The target is the bacterial 6-phosphogluconate dehydrogenase YqeC.

Target sequence: MQLGMIGLGRMGANMVRRLIKQGHRSVVFDSSSKAVEELVREKAEGSTSLEDLVAKLEKPRAVWLMVPAAEQKDRSVAAHAG

Starting binder sequence: SPPVYIEGVPVDAAAVVLDDENRRVEVYGYDREGREVLRRVYEDLTAAQYGKVEKRALEELEAAVEAFIEELQ

Co-folded model of the target and the binder:
Amino acid sequence: MQLGMIGLGRMGANMVRRLIKQGHRSVVFDSSSKAVEELVREKAEGSTSLEDLVAKLEKPRAVWLMVPAAEQKDRSVAAHAG
Amino acid sequence: SPPVYIEGVPVDAAAVVLDDENRRVEVYGYDREGREVLRRVYEDLTAAQYGKVEKRALEELEAAVEAFIEELQ
């Protein structure tokens, strides 16, 4: 499975880490280049924009957006990927 | 934080699935408690319709990302 992740706060980054640990690929973007670089060091594929992220995804393309405020309340938001 | 909107619905997380091979687009939105507050499935599309729906979905995501980045505006 390959997933695009926009928003690399605690929940988004943890989702990406779980996917990578399971042998899946993920293309990531965040406004913080440090957040992107951290996950690239952990074998995620980095991107510089939504357009760049979408261009790097294999089809069918699945893109998640995680808003920072959601991270304050609930760890289960990512469970609704299907 | 200012709300992020997808198809006019305020969301705390969203997912978009773009499947051009099957001419299908899926759009999901979730609130801060993880509850699904938006589900929109576009299927049985012609090729022209798929292109239009795909473009609109990407424009909505881009607007949401820009609003998110500008969150104190």

Nothing here was measured at the bench: every structure and every effect on binding came from computational prediction.

The first variant changed the binder's valine 17 to leucine. The valine sat in the binder's first strand and only grazed the target's Arg61 and Ala62. As far as binding went, the substitution was predicted to be beneficial, and the variant became the best design so far. The leucine made the same faint contacts, but the binder's Leu18 now rested against the target's Arg61, and the binder's Glu54 formed a salt bridge with that arginine. The benefit may therefore have been indirect, with the longer side chain helping its neighbors settle.

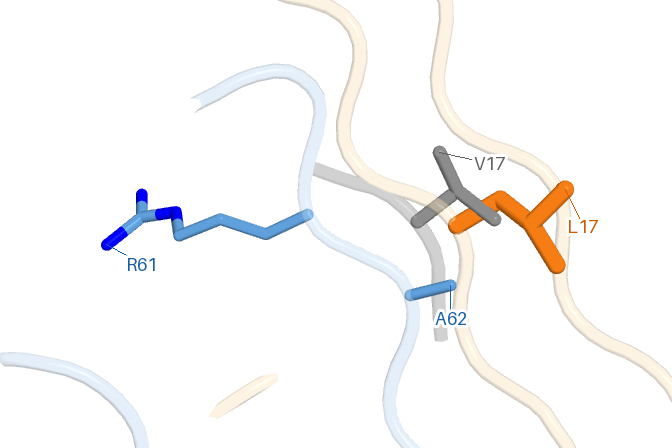
Valine 17 to leucine beside the target's Arg61 and Ala62, with the old side chain in gray, the new one in orange and target residues in blue. Each close-up shows one of several predicted models, with close polar atoms joined by dashes; the text counts only contacts that most of the models share.

Next came glutamate 54 to aspartate, in the binder's helix, where the glutamate supplied that salt bridge to the target's Arg61. With aspartate introduced, predicted binding weakened sharply, and the substitution was dropped. The model could no longer place the binder with any certainty. Aspartate keeps the charge but is one carbon shorter, so it may have fallen short of the arginine, and it is also less suited to a helix. Without a reliable structure, both explanations remained guesses.

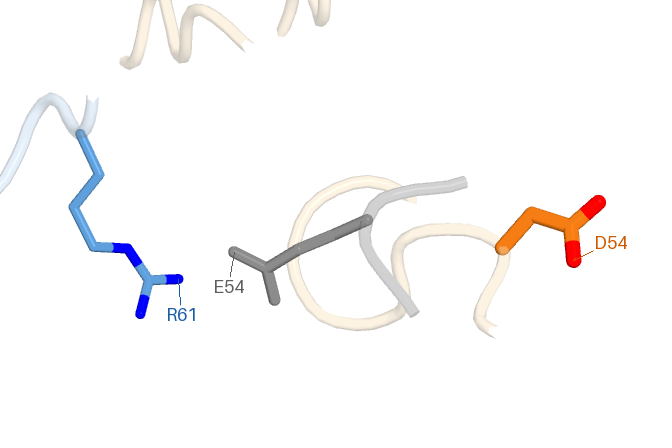
Glutamate 54 to aspartate near the target's Arg61, with the variant laid onto the earlier design's pose.

Another variant took the binder's aspartate 20 to glycine. This loop residue, just past the first strand, lay against the target's Lys59 and formed a salt bridge with it. The computed call was a large loss, so the aspartate stayed. Here too, no dependable arrangement of the complex emerged. Glycine removes the charge and loosens the backbone, which plausibly cost the strand an anchor at its end.

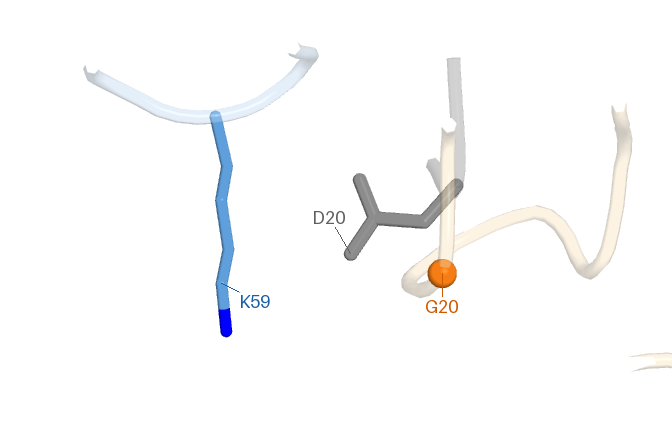
Aspartate 20 to glycine, shown with the target's Lys59.

Leucine 72 to lysine altered the far end of the binder's helix, where the leucine just brushed the target's Ser31. For modelled binding, this proved favorable, and the lysine was carried forward. It touched Ser31 no more firmly than the leucine had, so the contacts did not explain the gain. A positive side chain may simply have suited this polar target loop, which includes the acidic Asp30, better than a greasy one.

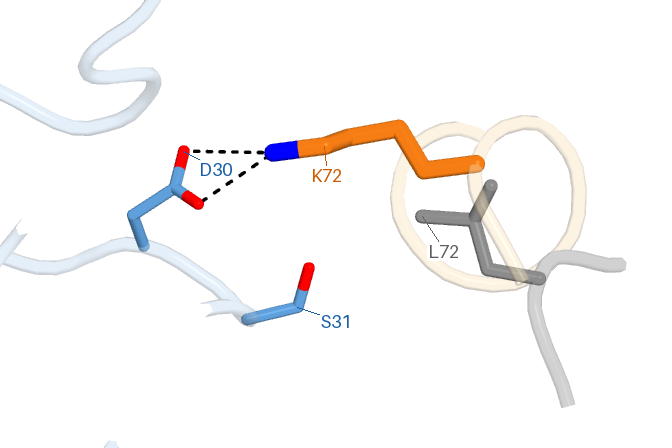
Leucine 72 to lysine next to the target's Asp30 and Ser31.

The binder's leucine 58, a helix residue resting on the target's Val54, was then changed to tryptophan. Once tryptophan was in place, binding was expected to be far weaker, and the variant was set aside. The new ring reached the target's Val54, Arg61 and Val63, but the binder shifted. Its Val65 met the target's Leu50, while its Leu18 and Glu54 both lost hold of the target's Arg61. The bulky double ring probably could not fit without displacing the rest of the interface.

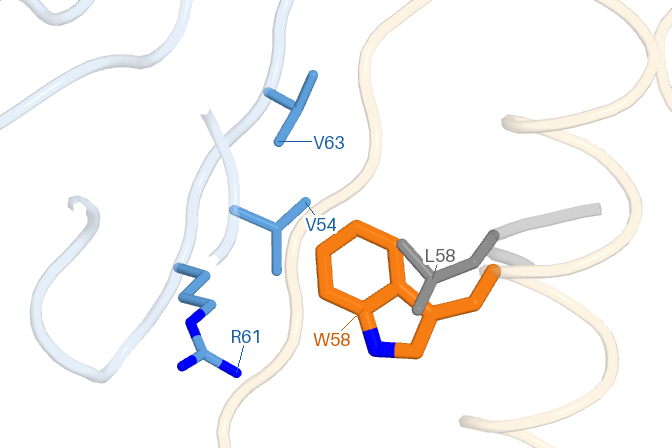
Leucine 58 to tryptophan among the target's Val54, Arg61 and Val63.

Arginine 32 to glutamate reversed a charge in a binder loop, where the arginine had leaned on the target's Gln72. The prediction was a heavy loss, and the arginine was retained. The glutamate left Gln72 and came only fleetingly near the target's Val77, and the binder again moved on the target. Arginine's reach or positive charge may have helped set the binder's orientation, though so modest a contact hardly accounted for the size of the effect.

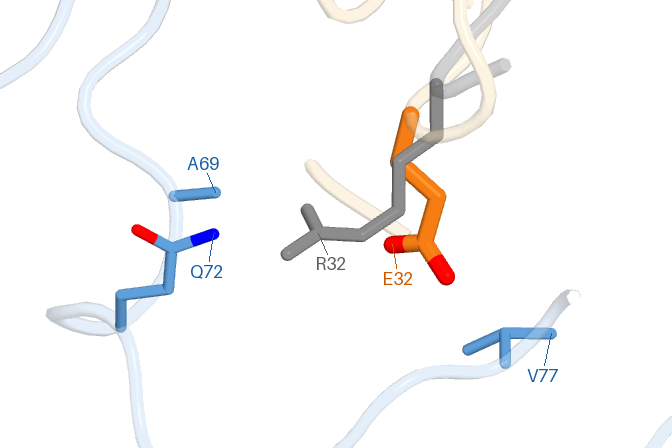
Arginine 32 to glutamate, with the target's Ala69, Gln72 and Val77.

The following variant swapped leucine 61 to methionine in the binder's helix. The leucine was nestled against the target's Leu50 and Val63. In terms of predicted binding, the substitution was strongly detrimental and was not kept. Methionine held on to Leu50 but traded Val63 for the target's Leu65. The binder's Phe68 picked up the target's Val67, while along the binder's strand, Ala13 parted from the target's Met66 and Leu18 from its Arg61. Both side chains are hydrophobic, so shape was the likelier issue: branched leucine may have seated the helix better than a slender, flexible chain.

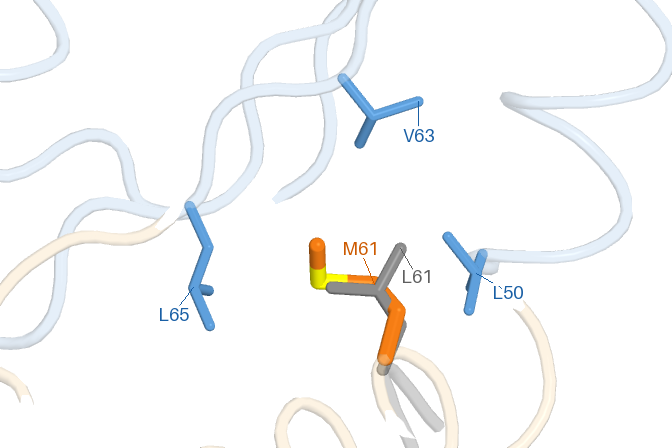
Leucine 61 to methionine against the target's Leu50, Val63 and Leu65.

Back on the binder's first strand, alanine 15 was changed to leucine. The alanine's methyl group touched the target's Trp64. With leucine there, computed binding improved, making this the best design so far. The leucine also lay against Trp64, and the binder's Phe68 gained contact with the target's Leu65. A larger hydrophobic side chain can cover more of a tryptophan ring, which was the probable benefit. The binder's Leu18 contact and Glu54 salt bridge with the target's Arg61 both disappeared, so neither seemed essential in this design.

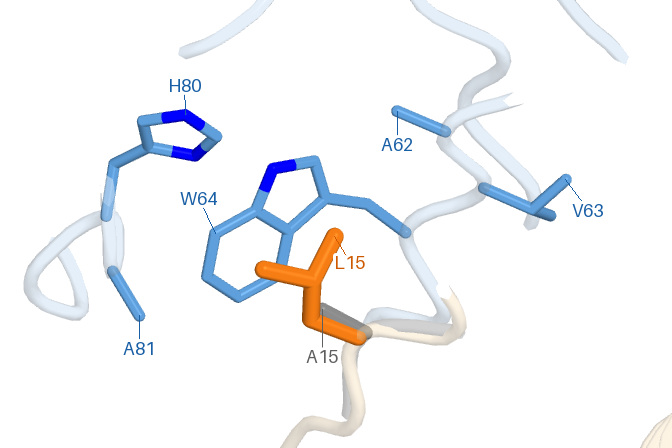
Alanine 15 to leucine beside the target's Trp64, with Ala62, Val63, His80 and Ala81 also drawn.

Leucine 58 to tyrosine revisited a binder helix position that by now only skimmed the target's Leu50 and Val54. The model's call was essentially no change, and the best design so far stood. Tyrosine sat against Val54 and hydrogen bonded to the target's Arg61, and the binder's Ala64 reached the target's Leu65. A single ring with a polar tip apparently fitted where tryptophan, in an earlier design, had not, although the new contacts brought no clear advantage.

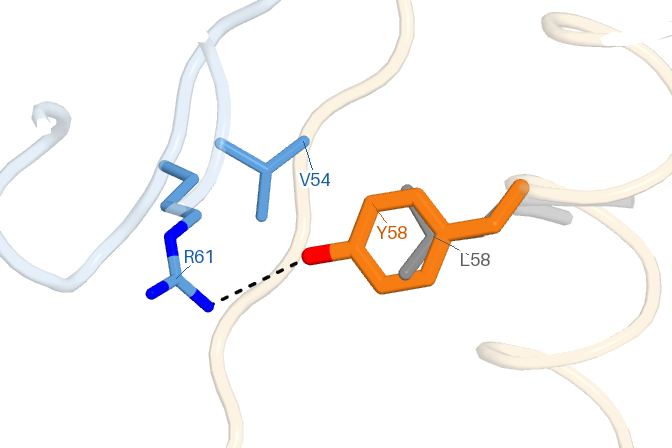
Leucine 58 to tyrosine with the target's Val54 and Arg61.

One helical turn along, the binder's glutamate 62 was changed to lysine. The glutamate had made only glancing contact with the target's Leu50. As far as predicted binding was concerned, the substitution was neutral, and it was not adopted at this stage. The lysine laid its chain against Leu50 and formed a salt bridge with the target's Glu51. The charges were complementary, but exposed salt bridges compete with water, which may be why this one added so little.

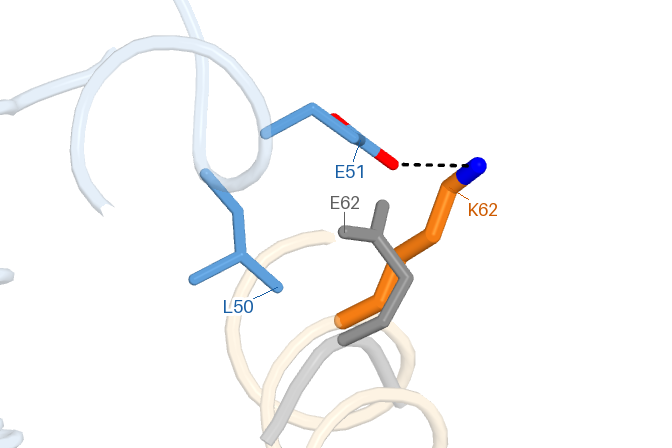
Glutamate 62 to lysine near the target's Leu50 and Glu51.

Leucine 18 to phenylalanine changed a binder strand residue whose backbone hydrogen bonded to the backbone of the target's Arg61. With phenylalanine introduced, binding was expected to stay about the same, so leucine remained. The backbone bond persisted, and the ring added a contact with Arg61. This position seemed to contribute mainly through its backbone, leaving some freedom in the side chain.

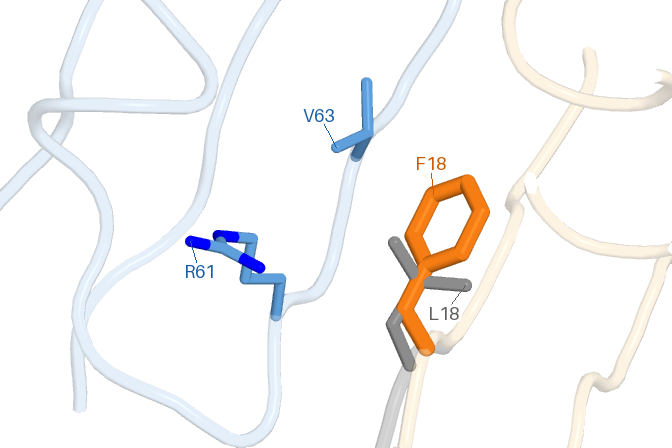
Leucine 18 to phenylalanine alongside the target's Arg61 and Val63.

The binder's phenylalanine 68 was then changed to histidine. From the helix, the phenylalanine touched the target's Ile6, Leu65 and Pro68. The computed verdict was no real change, and the phenylalanine stayed. Of those partners, histidine kept only Pro68. The contacts did not explain why this cost so little, though a smaller ring against the proline may have been sufficient.

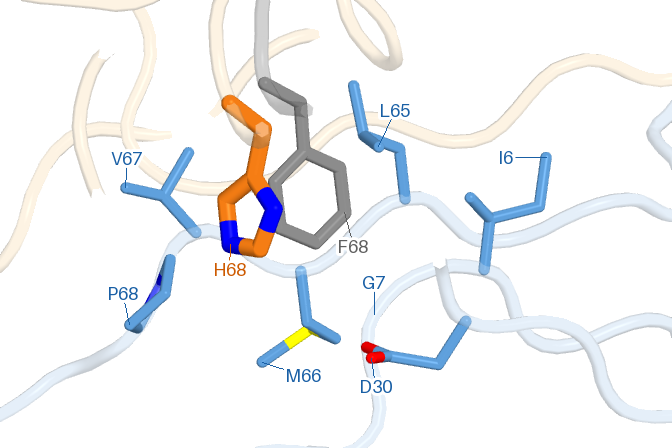
Phenylalanine 68 to histidine, with target residues including Ile6, Leu65 and Pro68.

One variant combined valine 16 to isoleucine, aspartate 44 to glycine, leucine 58 to tyrosine and glutamate 62 to lysine. The binder's Val16 shared a backbone hydrogen bond with the target's Val63, and its Asp44 sat in a loop with no lasting target contact. Its Leu58 lightly touched the target's Leu50 and Val54, and its Glu62 just reached that same Leu50. For predicted binding, the set was beneficial, and all four substitutions entered the best design so far.

The binder's Ile16 kept the backbone bond, and its Gly44 stayed clear of the target. Tyr58 again met the target's Val54 and Arg61, Lys62 again met the target's Leu50 and Glu51, and the binder's Ala64 touched the target's Leu65. The tyrosine and lysine had each been neutral alone, and the other two were never tried singly. Small benefits may have added up, but no one substitution could be credited.

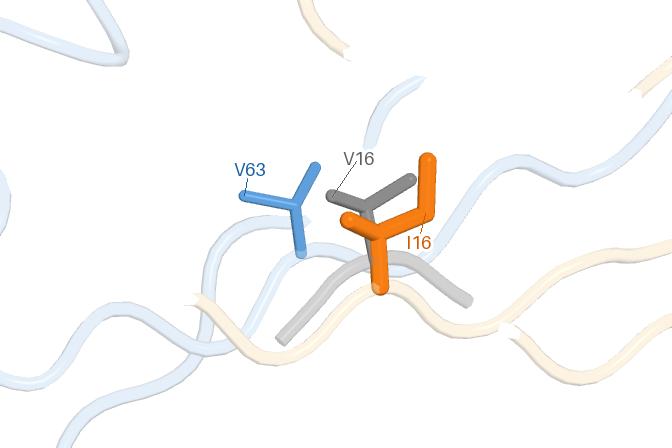
Valine 16 to isoleucine opposite the target's Val63.

Isoleucine 16 to phenylalanine followed, at the binder strand position paired with the backbone of the target's Val63. When phenylalanine went in, modelled binding hardly moved, and isoleucine was kept. The backbone hydrogen bond survived, and the ring found no new target partner. As at position 18, strand pairing appeared to matter more than the choice of hydrophobic side chain.

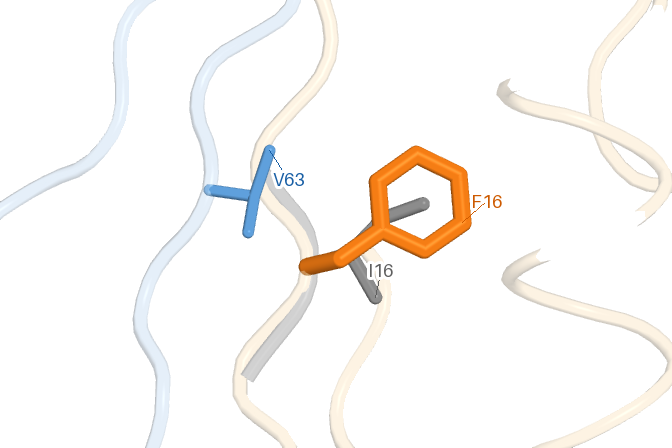
Isoleucine 16 to phenylalanine opposite the target's Val63.

Another combination brought together valine 11 to methionine, leucine 15 to asparagine, aspartate 19 to leucine and lysine 72 to arginine. The binder's Val11, in a loop, grazed the target's Val67, while its Leu15 and Asp19 lay against the target's Trp64 and Pro60, respectively. Its Lys72 had by now formed a salt bridge with the target's Asp30. The predicted result was a large loss, and none of the four was carried forward.

Each new residue kept its predecessor's partner, and the arginine added a hydrogen bond to the target's Ser31. Elsewhere, the binder's Leu17 left the target's Ala62, its Tyr58 lost the hydrogen bond to the target's Arg61, and its Lys62 lost the bridge to the target's Glu51. In exchange, the binder's Leu18 and Glu54 returned to Arg61, and Tyr58 touched the target's Leu50. Placing polar asparagine against Trp64 was a reasonable suspect, given leucine's earlier gain there, but this variant could not isolate the cause.

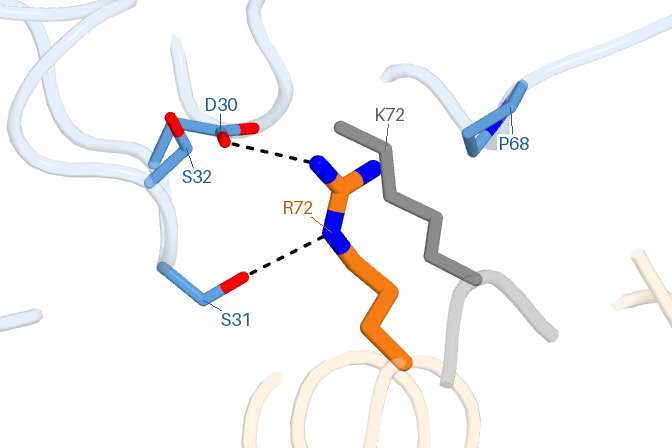
Lysine 72 to arginine with the target's Asp30, Ser31, Ser32 and Pro68.

Alanine 13 to proline came near the start of the binder's first strand, where the alanine touched the target's Met66. As for binding, the model judged the substitution detrimental, and it was discarded. Proline touched both Met66 and the target's Trp64, but the binder's neighboring Asp12 lost its backbone hydrogen bond to the target's Val67 and merely rested against it. In the binder's helix, Ala64 left the target's Leu65, and Val65 moved from the target's Phe29 to its Ile6. Proline's rigid ring probably distorted the strand enough to fray the pairing.

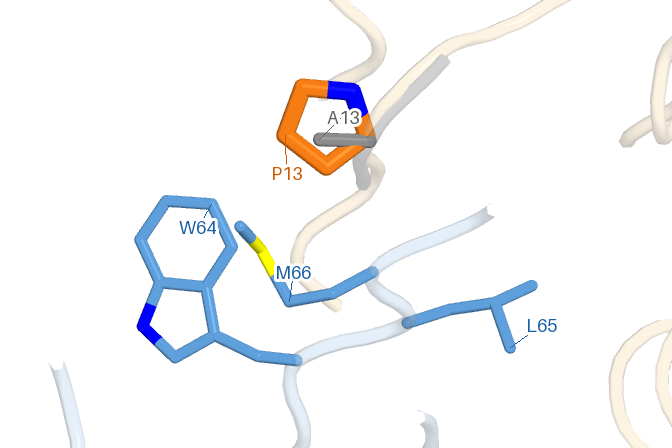
Alanine 13 to proline beside the target's Trp64, Leu65 and Met66.

A further variant joined valine 4 to glutamine, leucine 18 to valine, tyrosine 58 to histidine and valine 65 to tyrosine. The binder's Val4, in a loop, touched the target's Val67, and its Leu18 paired with the backbone of the target's Arg61. Its Tyr58 engaged the target's Val54 and Arg61, and its Val65 rested on the target's Phe29. With all four introduced, binding was predicted to remain much the same, so the best design so far was unchanged.

The binder's Gln4 and Val18 preserved the old contacts, while His58 gave up the tyrosine's partners for the target's Glu51. Tyr65 spread across the target's Ile6, Phe29, Leu50 and Leu65, hydrogen bonding to its Asp30 and to the backbone of its Ser31. The binder's Asp12 also reached the target's Pro68. However, the binder's Leu61 lost the target's Leu50, and its Ala64 and Phe68 lost the target's Leu65. The large tyrosine may have taken over surface that its neighbors already covered, with gains and losses cancelling out.

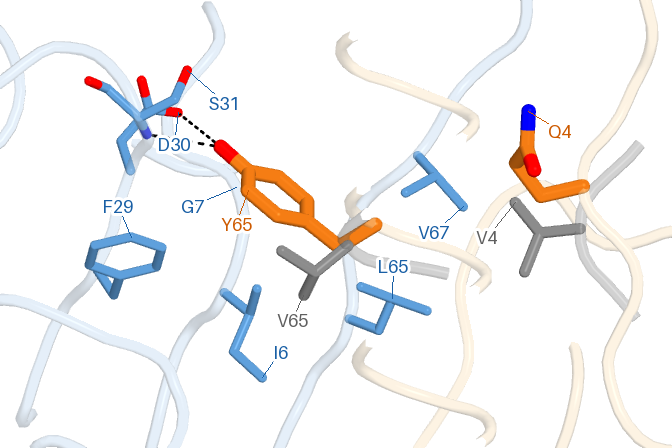
Valine 65 to tyrosine and valine 4 to glutamine, with target residues including Ile6, Phe29, Asp30, Ser31 and Val67.

The best design overall carried Leu15, Ile16, Leu17, Gly44, Tyr58, Lys62 and Lys72. It was predicted to bind far better than the starting design, and the model was confident in its interface.

Final binder sequence: SPPVYIEGVPVDAALILLDDENRRVEVYGYDREGREVLRRVYEGLTAAQYGKVEKRAYEELKAAVEAFIEEKQ

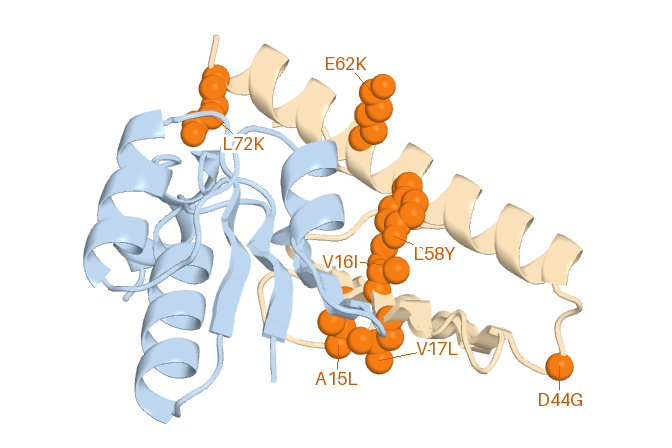
The final complex, with the target in pale blue, the binder in pale orange and the side chains that differ from the start as orange spheres.

Against this target, the predictions favored an unbroken binder strand, with the backbones of positions 12, 14, 16 and 18 bonded to the target's Val67, Leu65, Val63 and Arg61. Along that strand, they preferred leucine at 15 against the target's Trp64 and leucine at 17 beside its Ala62, while 16 and 18 accepted several hydrophobic side chains. In the binder's loops, they favored aspartate at 20 for the target's Lys59 and arginine at 32.

On the binder's helix, the predictions favored leucine at 61 against the target's hydrophobic patch around Leu50, and lysine at 72 near the target's Asp30. Tyrosine at 58 and lysine at 62 complemented the target's Arg61 and Glu51, but came out ahead only within a combination, and position 68 tolerated either phenylalanine or histidine. The substitutions to avoid, by these predictions, were proline at 13, glycine at 20, glutamate at 32, aspartate at 54, tryptophan at 58 and methionine at 61. Extra contacts tended not to help when they came at the expense of the strand pairing or the seating of the helix.